The target was a LysR family transcriptional regulator from Klebsiella pneumoniae, possibly a single domain of it.

Target sequence: MRPVLDFNALKIFIAVVERDSFVGASKALEMPTSNVSRCISQLEDKLNLQLIERSTRHMKLTQAGHLLYTRAKPLLGST

Starting nanobody, numbered sequentially along the chain: QVQLVESGGGSVQAGGSLRLSCAASGKIPETYAMGWFRQAPGKEREGVAALFPEFGRTYYADSVKGRFTVSLDNAKNTVYLQMNSLKPEDTALYYCAAMDFLYFFLGLDGPDAYWGQGTQVTVSA

Modelled complex:
Amino acid sequence: MRPVLDFNALKIFIAVVERDSFVGASKALEMPTSNVSRCISQLEDKLNLQLIERSTRHMKLTQAGHLLYTRAKPLLGST
Amino acid sequence: QVQLVESGGGSVQAGGSLRLSCAASGKIPETYAMGWFRQAPGKEREGVAALFPEFGRTYYADSVKGRFTVSLDNAKNTVYLQMNSLKPEDTALYYCAAMDFLYFFLGLDGPDAYWGQGTQVTVSA
């Protein structure tokens, strides 16, 4: 089947969640932080969901972000 | 075991409209996406439109945005696809499906996905 998302988009999101920062994910993935942020925004646009709240104090998962993480992590781990 | 039964397919001239129906025989988890896929000859099956009840959101493929509308009648356990301004490129076998929303987006056949038999839509120039 033709996908709307690919696994790379989910891997980037998972890295951001597990590192609790865009910078931490940037280092782990060896990607510029701006590219990590852009990939997350594109993922949010494709799903029509806000996954991460980007407040000035803290990065926070939304409820949808938590649901995506809990479901995507086992999928990527089982491959 | 839930069964999905599609109806409403047929032949129409370009610019015409069709309404597809998908009746479910049982309860579909609210965590599932419910919607429509299509497959043209020689092409990959692709997601067309879906409802995500858990998130209160809908998805439309870019090729059908503004022309197709997906809806759900909970009382009848039925998902509809209203197809307006049909083009020859919309010609395909249309499948109703229900699956985990992530499998829908990844284009994967999930372990507990429900699929209909498919209904043919043919749009002549």

All structures and outcomes described here were computed, and none was measured experimentally.

## Trial 1

The binder was mutated from R to T at position 57, F to L at position 105 and L to R at position 108. In CDR2, R57 had touched target L49 and hydrogen-bonded to the N48 backbone. In CDR3, F105 had contacted target V4, L5 and L47, pairing its backbone with V4 and L5, while L108 had grazed M1 and F7.

Predicted affinity rose, and this became the running best. T57 added a hydrogen bond to the target L47 backbone, L105 preserved the phenylalanine's contacts, and R108 rested against F7. The added contacts may have helped, although binder L102 and L106 lost some packing.

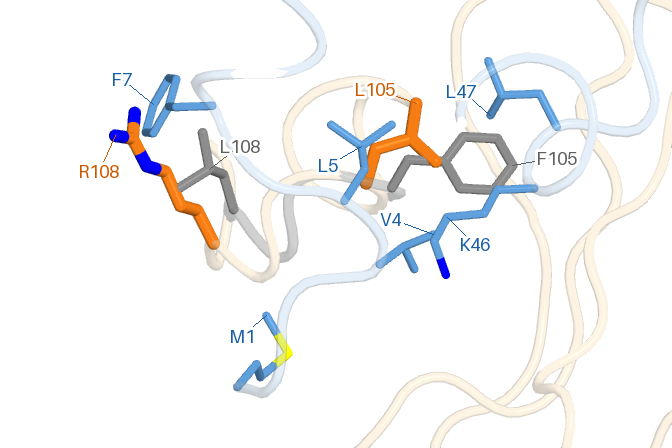
F to L at position 105 and L to R at position 108 near target V4, L5, F7 and L47, with old side chains gray, new ones orange and target residues blue. Throughout, dashed lines are the polar contacts of just the one model drawn; some don't hold up in repeat predictions, and the text doesn't count them.

## Trial 2

The mutations were F to Y at position 55, Y to H at position 59 and L to F at position 105. Binder F55 had lain against target L49, A64, L67 and L68, Y59 against V4, and L105 against V4, L5 and L47.

The model found binding far less likely and could not place the variant reliably. Since the starting design accommodated F105, the more polar rings at 55 and 59 were the likelier causes.

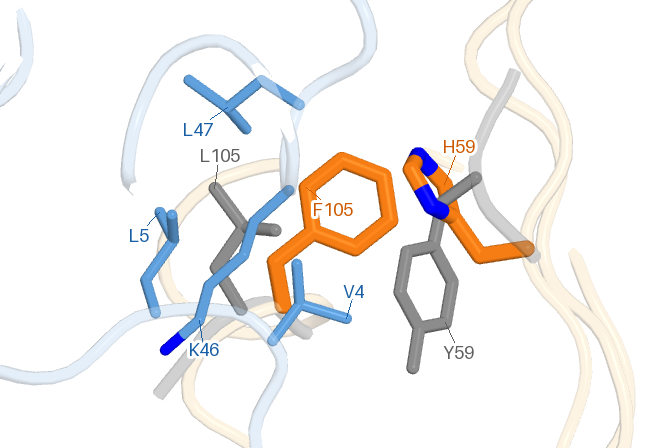
L to F at position 105 and Y to H at position 59, near target V4, L5 and L47.

## Trial 3

This trial combined F to P at position 52, F to W at position 101 and G to N at position 107. Binder F101 had contacted target L68 and R71, while F52 had skimmed L47 and G107 had skimmed M1 to P3.

Predicted affinity fell sharply, with no dependable binding mode. Tryptophan may have crowded the target helix, or the other mutations may have distorted their loops.

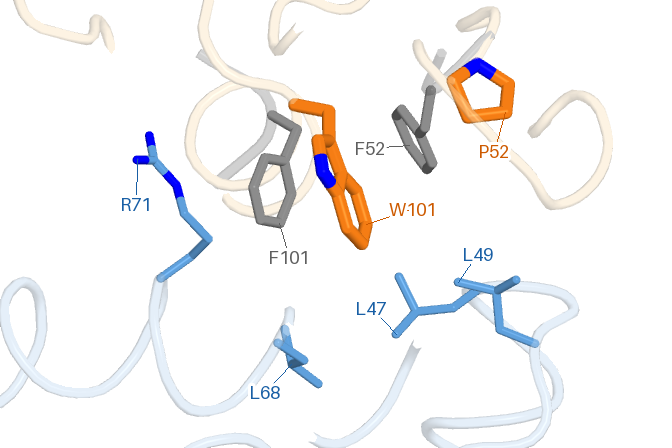
F to W at position 101 and F to P at position 52, near target L47, L68 and R71.

## Trial 4

The only mutation was D to L at position 109, in CDR3, where the aspartate had scarcely reached target M1.

Predicted affinity was essentially unchanged, and the running best stayed. L109 packed against M1, but binder R108 lost its packing with target F7, perhaps offsetting the gain.

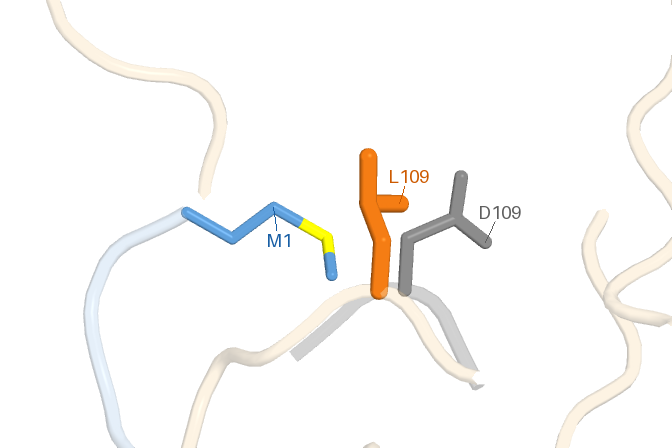
D to L at position 109, beside target M1.

## Trial 5

The binder received T to I at position 58, M to V at position 99 and R to E at position 108. T58 had brushed target L47 and N48, M99 had brushed M1, and R108 had rested on F7.

By the model, binding was about as likely as before, and the mutations were not retained. I58 stayed peripheral, V99 had no stable contact, E108 grazed target M1, and binder G107 gained a backbone hydrogen bond to M1. Tolerance of the charge reversal suggested that R108 was not essential.

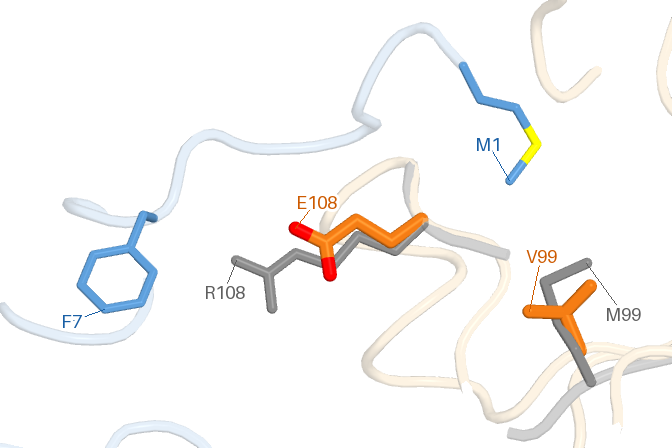
R to E at position 108 and M to V at position 99, near target M1 and F7.

## Trial 6

CDR3 was changed from F to L at positions 101 and 104, and from L to I at position 105. F101 had touched target L68 and R71, F104 had touched V4, and L105 had paired with the V4 and L5 backbone.

The variant was much less likely to bind, by the model, and its placement was uncertain. Hydrophobicity alone apparently did not suffice: ring shape, or branching near the backbone, may have mattered.

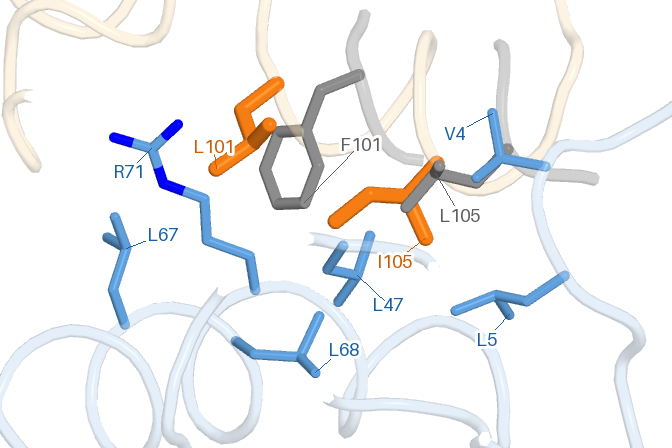
L to I at position 105 and F to L at position 101, near target V4, L5, L68 and R71.

## Trial 7

A single mutation, A to M at position 33, replaced a CDR1 residue with no stable target contact.

Predicted affinity was higher, making this the running best. M33 had no stable contact either, but the binder shifted. Its T31 hydrogen-bonded to target R71, G47 paired with the M1 backbone, and F55 reached Q63, while F37 and E44 left M1. The larger side chain probably acted indirectly, perhaps by repacking the loops.

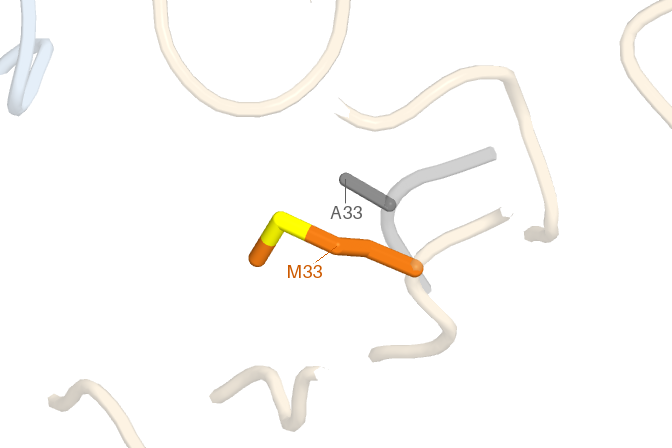
A to M at position 33, with no target residue close enough to draw.

## Trial 8

The mutations were F to L at position 55, F to Y at position 101 and L to F at position 105. Binder F55 had covered target L49, Q63, A64 and L67, F101 had covered L67, L68 and R71, and L105 had contacted V4, L5 and L47.

Predicted affinity was lower. In a shifted pose, L55 held only L49, Y101 barely met the helix, and F105 kept the leucine's contacts. Poorer coverage around target L67 was a plausible cause.

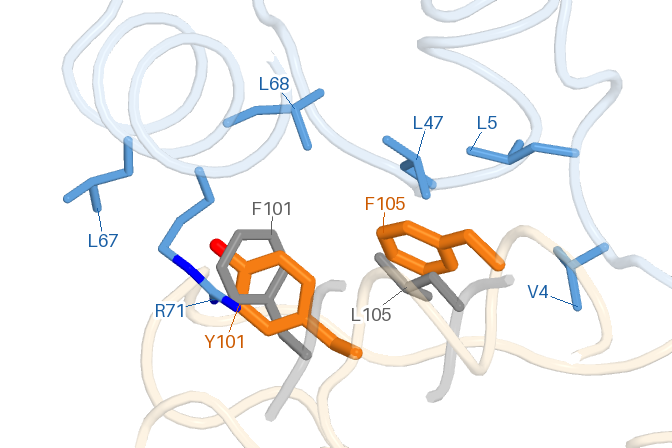
L to F at position 105 and F to Y at position 101, near target V4, L5, L67 and R71.

## Trial 9

This trial introduced L to V at position 105, L to S at position 106 and R to E at position 108. Binder L105 had contacted target V4, L5 and L47, L106 had contacted L5 and D6, and R108 had grazed F7.

Binding became far less likely in the model, which settled on no clear pose. E108 had been tolerated in trial 5, pointing to the loss of leucine bulk at 105 or 106.

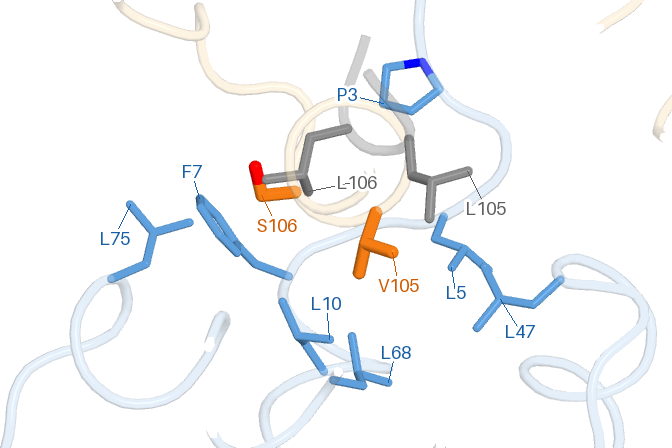
L to V at position 105 and L to S at position 106, near target L5, F7 and L47.

## Trial 10

One mutation, D to V at position 100, replaced the binder's salt-bridge partner for target R71.

Predicted affinity dropped steeply. V100 made no lasting contact, and no other contact changes were seen. The loss most likely came from removing the carboxylate that balanced the arginine's charge.

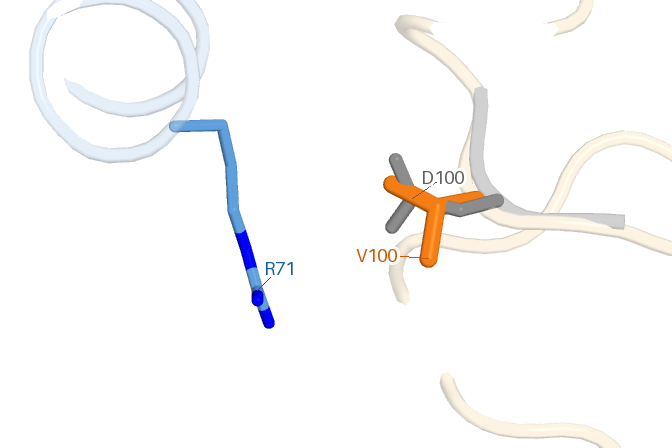
D to V at position 100, beside target R71.

## Trial 11

The changes were D to G at position 100, L to N at position 102 and Y to D at position 103. Binder D100 had paired with target R71, L102 had lain against R71, A72 and L75, and Y103 had skimmed L75.

The model rated binding much less likely. The pose shifted, G100 lost contact, and D103 grazed target M1. N102 still touched L75 and hydrogen-bonded to the R71 backbone, which apparently could not make up for the missing salt bridge and reduced nonpolar packing.

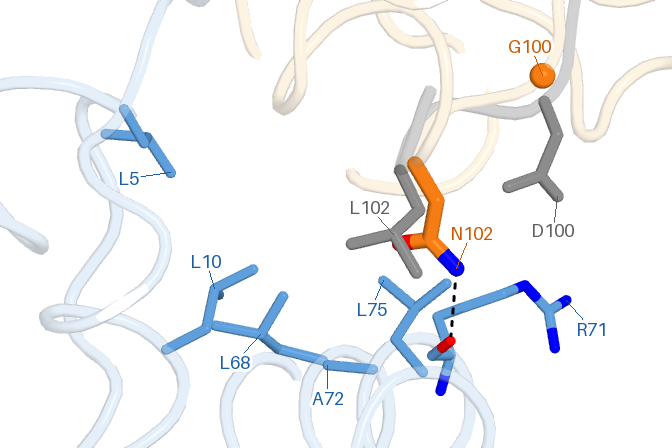
L to N at position 102 and D to G at position 100, near target R71, A72 and L75.

## Trial 12

The binder was mutated from L to V at position 102, L to R at position 106 and R to V at position 108. L102 had contacted target R71, A72 and L75, L106 had contacted L5 and D6, and R108 had brushed F7.

Predicted affinity was far lower. The shorter V102 missed A72, V108 lost contact, and binder T31 lost its hydrogen bond to R71. R106 lay against target L5 and F7, nonpolar neighbors that probably suited its charge poorly.

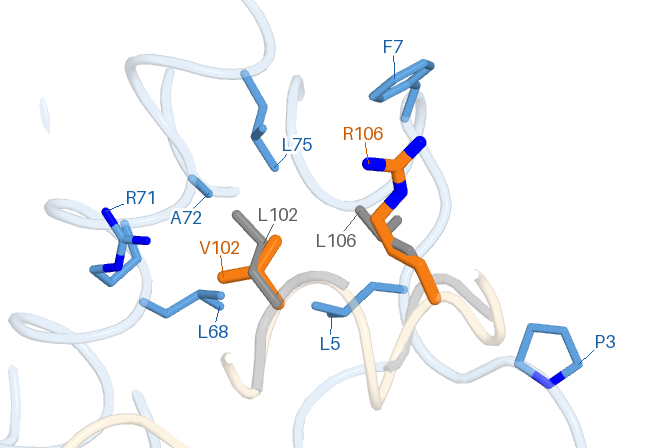
L to R at position 106 and L to V at position 102, near target L5, F7, A72 and L75.

## Trial 13

This trial made F to Y at positions 55 and 104, and Y to S at position 103. Binder F55 had covered target L49, Q63, A64 and L67, whereas Y103 and F104 had only grazed L75 and M1, respectively.

The variant was far less likely to bind, by the model, and lacked a reliable pose. As in trial 2, a hydroxyl at 55 may have been hard to bury in this largely nonpolar patch.

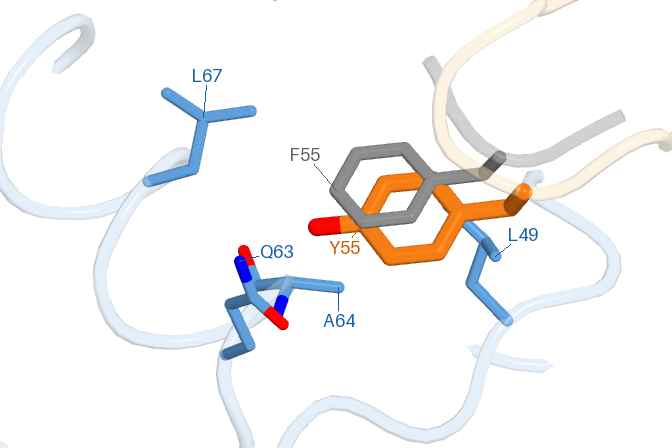
F to Y at position 55, near target L49, Q63, A64 and L67.

## Trial 14

The mutations were Y to G at position 59, F to L at position 101 and L to I at position 106. Binder Y59 had packed against target L47 and hydrogen-bonded to its backbone, F101 had covered L67, L68 and R71, and L106 had touched L5 and D6.

A large fall in predicted affinity followed. The binder shifted, G59 lost contact, L101 left the helix and merely brushed L47, and I106 moved to target L10. Removing the aromatic rings probably loosened the original arrangement.

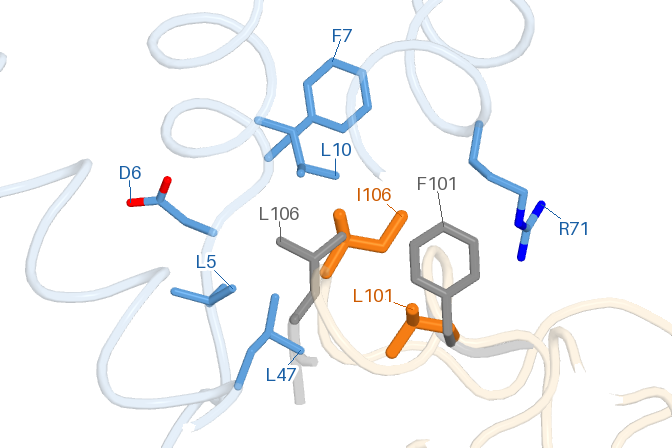
L to I at position 106 and F to L at position 101, near target L5, L10, L47 and R71, with the old binder overlaid on the new pose.

## Trial 15

The binder received F to Y at position 55, D to W at position 100 and F to W at position 104. F55 had covered the patch around target A64, D100 had paired with R71, and F104 had skimmed M1.

Modelled binding was much less likely, with no trustworthy placement. Losing the salt bridge could alone have explained this, so the trial said little about Y55 or W104.

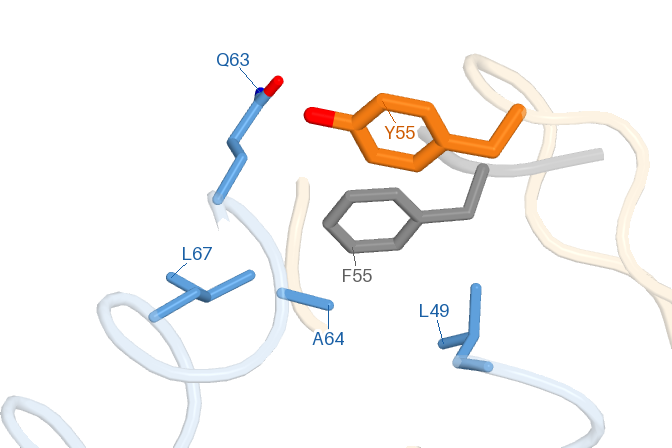
F to Y at position 55, near target L49, A64 and L67, with the variant overlaid on the earlier pose.

## Trial 16

The changes were L to I at positions 105 and 106, and R to I at position 108. Binder L105 had paired with the backbone of target V4 and L5, L106 had touched L5 and D6, and R108 had grazed F7.

Predicted affinity was much lower. I105 packed against P3 and L47 and kept the V4 hydrogen bond but lost that to L5. I106 moved to F7, and I108 had no stable contact. Branching next to the backbone may have disturbed the pairing.

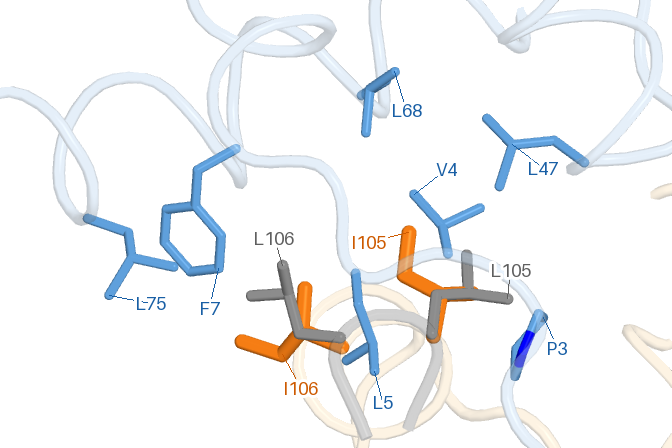
L to I at positions 105 and 106, near target P3, V4, L5 and F7.

## Trial 17

This trial combined T to A at position 31, F to L at position 55 and T to I at position 57. Binder T31 had hydrogen-bonded to target R71, F55 had covered L49, Q63, A64 and L67, and T57 had touched N48 and L49.

By the model, binding was far less likely. A31 touched R71 without hydrogen bonding, L55 reached only A64 and L67, and I57 only L49. As in trial 8, leucine seemed too small to span the phenylalanine's patch, though each loss may have contributed.

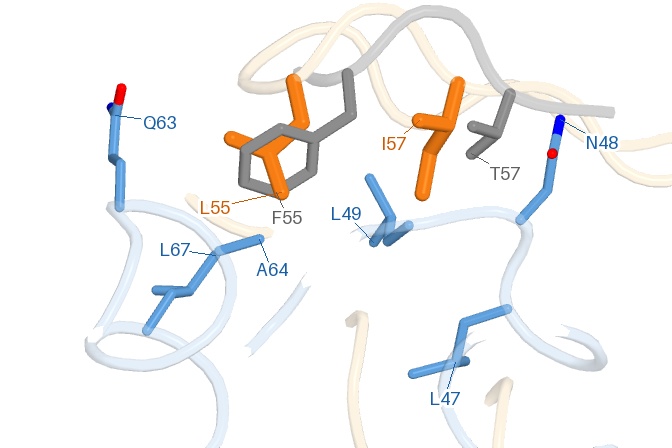
F to L at position 55 and T to I at position 57, near target N48, L49, A64 and L67.

## Trial 18

The mutations were P to D at position 29, E to L at position 54 and F to M at position 104. Binder P29 had made no stable contact, E54 had hydrogen-bonded to target Q63, and F104 had skimmed M1.

Predicted affinity increased, and the variant became the running best. L54 only grazed Q63 and L67, while D29 and M104 had no lasting target contacts. The contacts did not explain the gain.

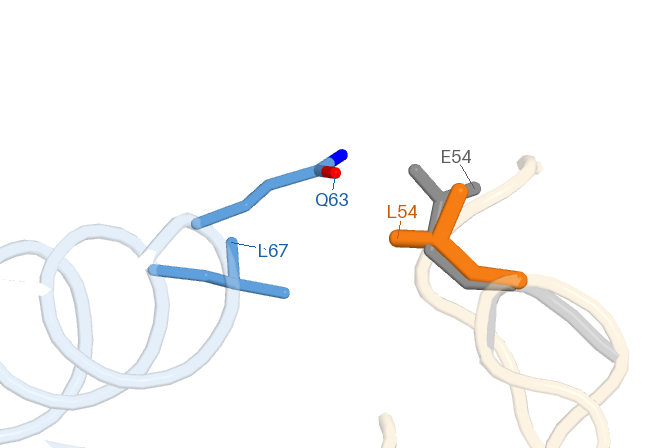
E to L at position 54, near target Q63 and L67.

## Trial 19

CDR3 was mutated from F to I at position 101, L to N at position 102 and R to S at position 108. F101 had covered target L67, L68 and R71, L102 had covered R71, A72 and L75, and R108 had rested on F7.

The model judged binding much less likely and found no convincing pose. Reduced nonpolar packing along the target helix was the probable cause.

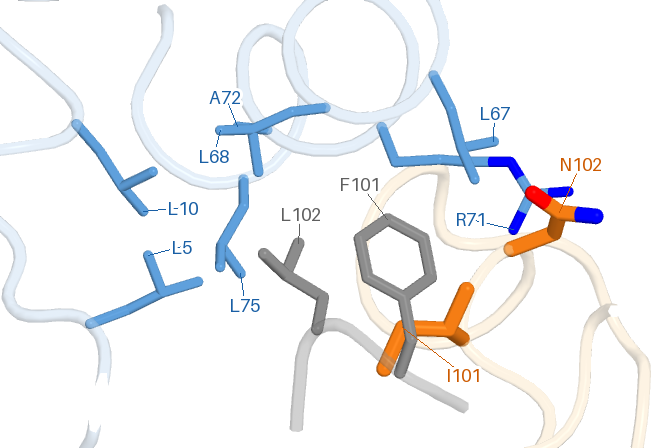
L to N at position 102 and F to I at position 101, near target L68, R71 and L75, with the variant overlaid on the earlier pose.

## The best design and the target's preferences

The best design came from trial 18 and also carried the mutations of trials 1 and 7. Its predicted affinity was far higher than at the start, and its interface was modelled with confidence.

Final sequence: QVQLVESGGGSVQAGGSLRLSCAASGKIDETYMMGWFRQAPGKEREGVAALFPLFGTTYYADSVKGRFTVSLDNAKNTVYLQMNSLKPEDTALYYCAAMDFLYMLLGRDGPDAYWGQGTQVTVSA

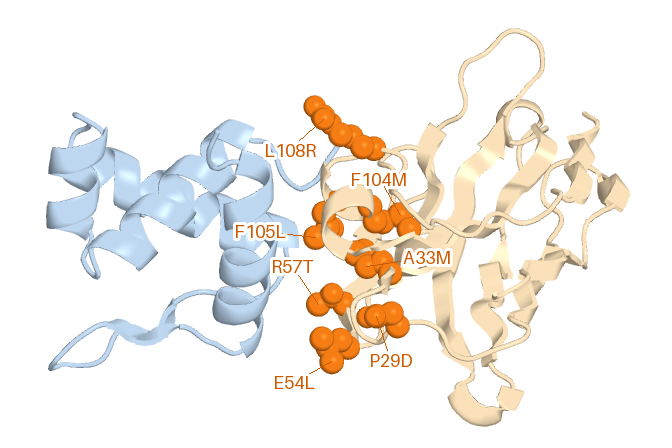
The final complex, with the target pale blue, the binder pale orange and side chains that differ from the start as orange spheres.

The predictions favored an acidic residue at binder position 100, pairing with target R71, with T31 hydrogen-bonding to the same arginine. They also favored nonpolar coverage of that helix: phenylalanine at 55 over L49, A64 and L67, phenylalanine at 101 over L67 and L68, and leucine at 102 over A72 and L75. Near the target's N-terminus, leucine or phenylalanine at 105 preserved backbone pairing with V4 and L5, supported by leucine at 106. Binder T57 and Y59 covered target L47 to L49, and methionine at 33 helped, apparently indirectly. Positions 108 and 109 tolerated some change.

The clearest change to avoid, by the predictions, was loss of the D100 salt bridge. Tyrosine or leucine at 55, replacement of F101, smaller or polar residues at 102 and 106, and valine or isoleucine at 105 all accompanied lower predicted affinity, although each was tested only alongside other mutations.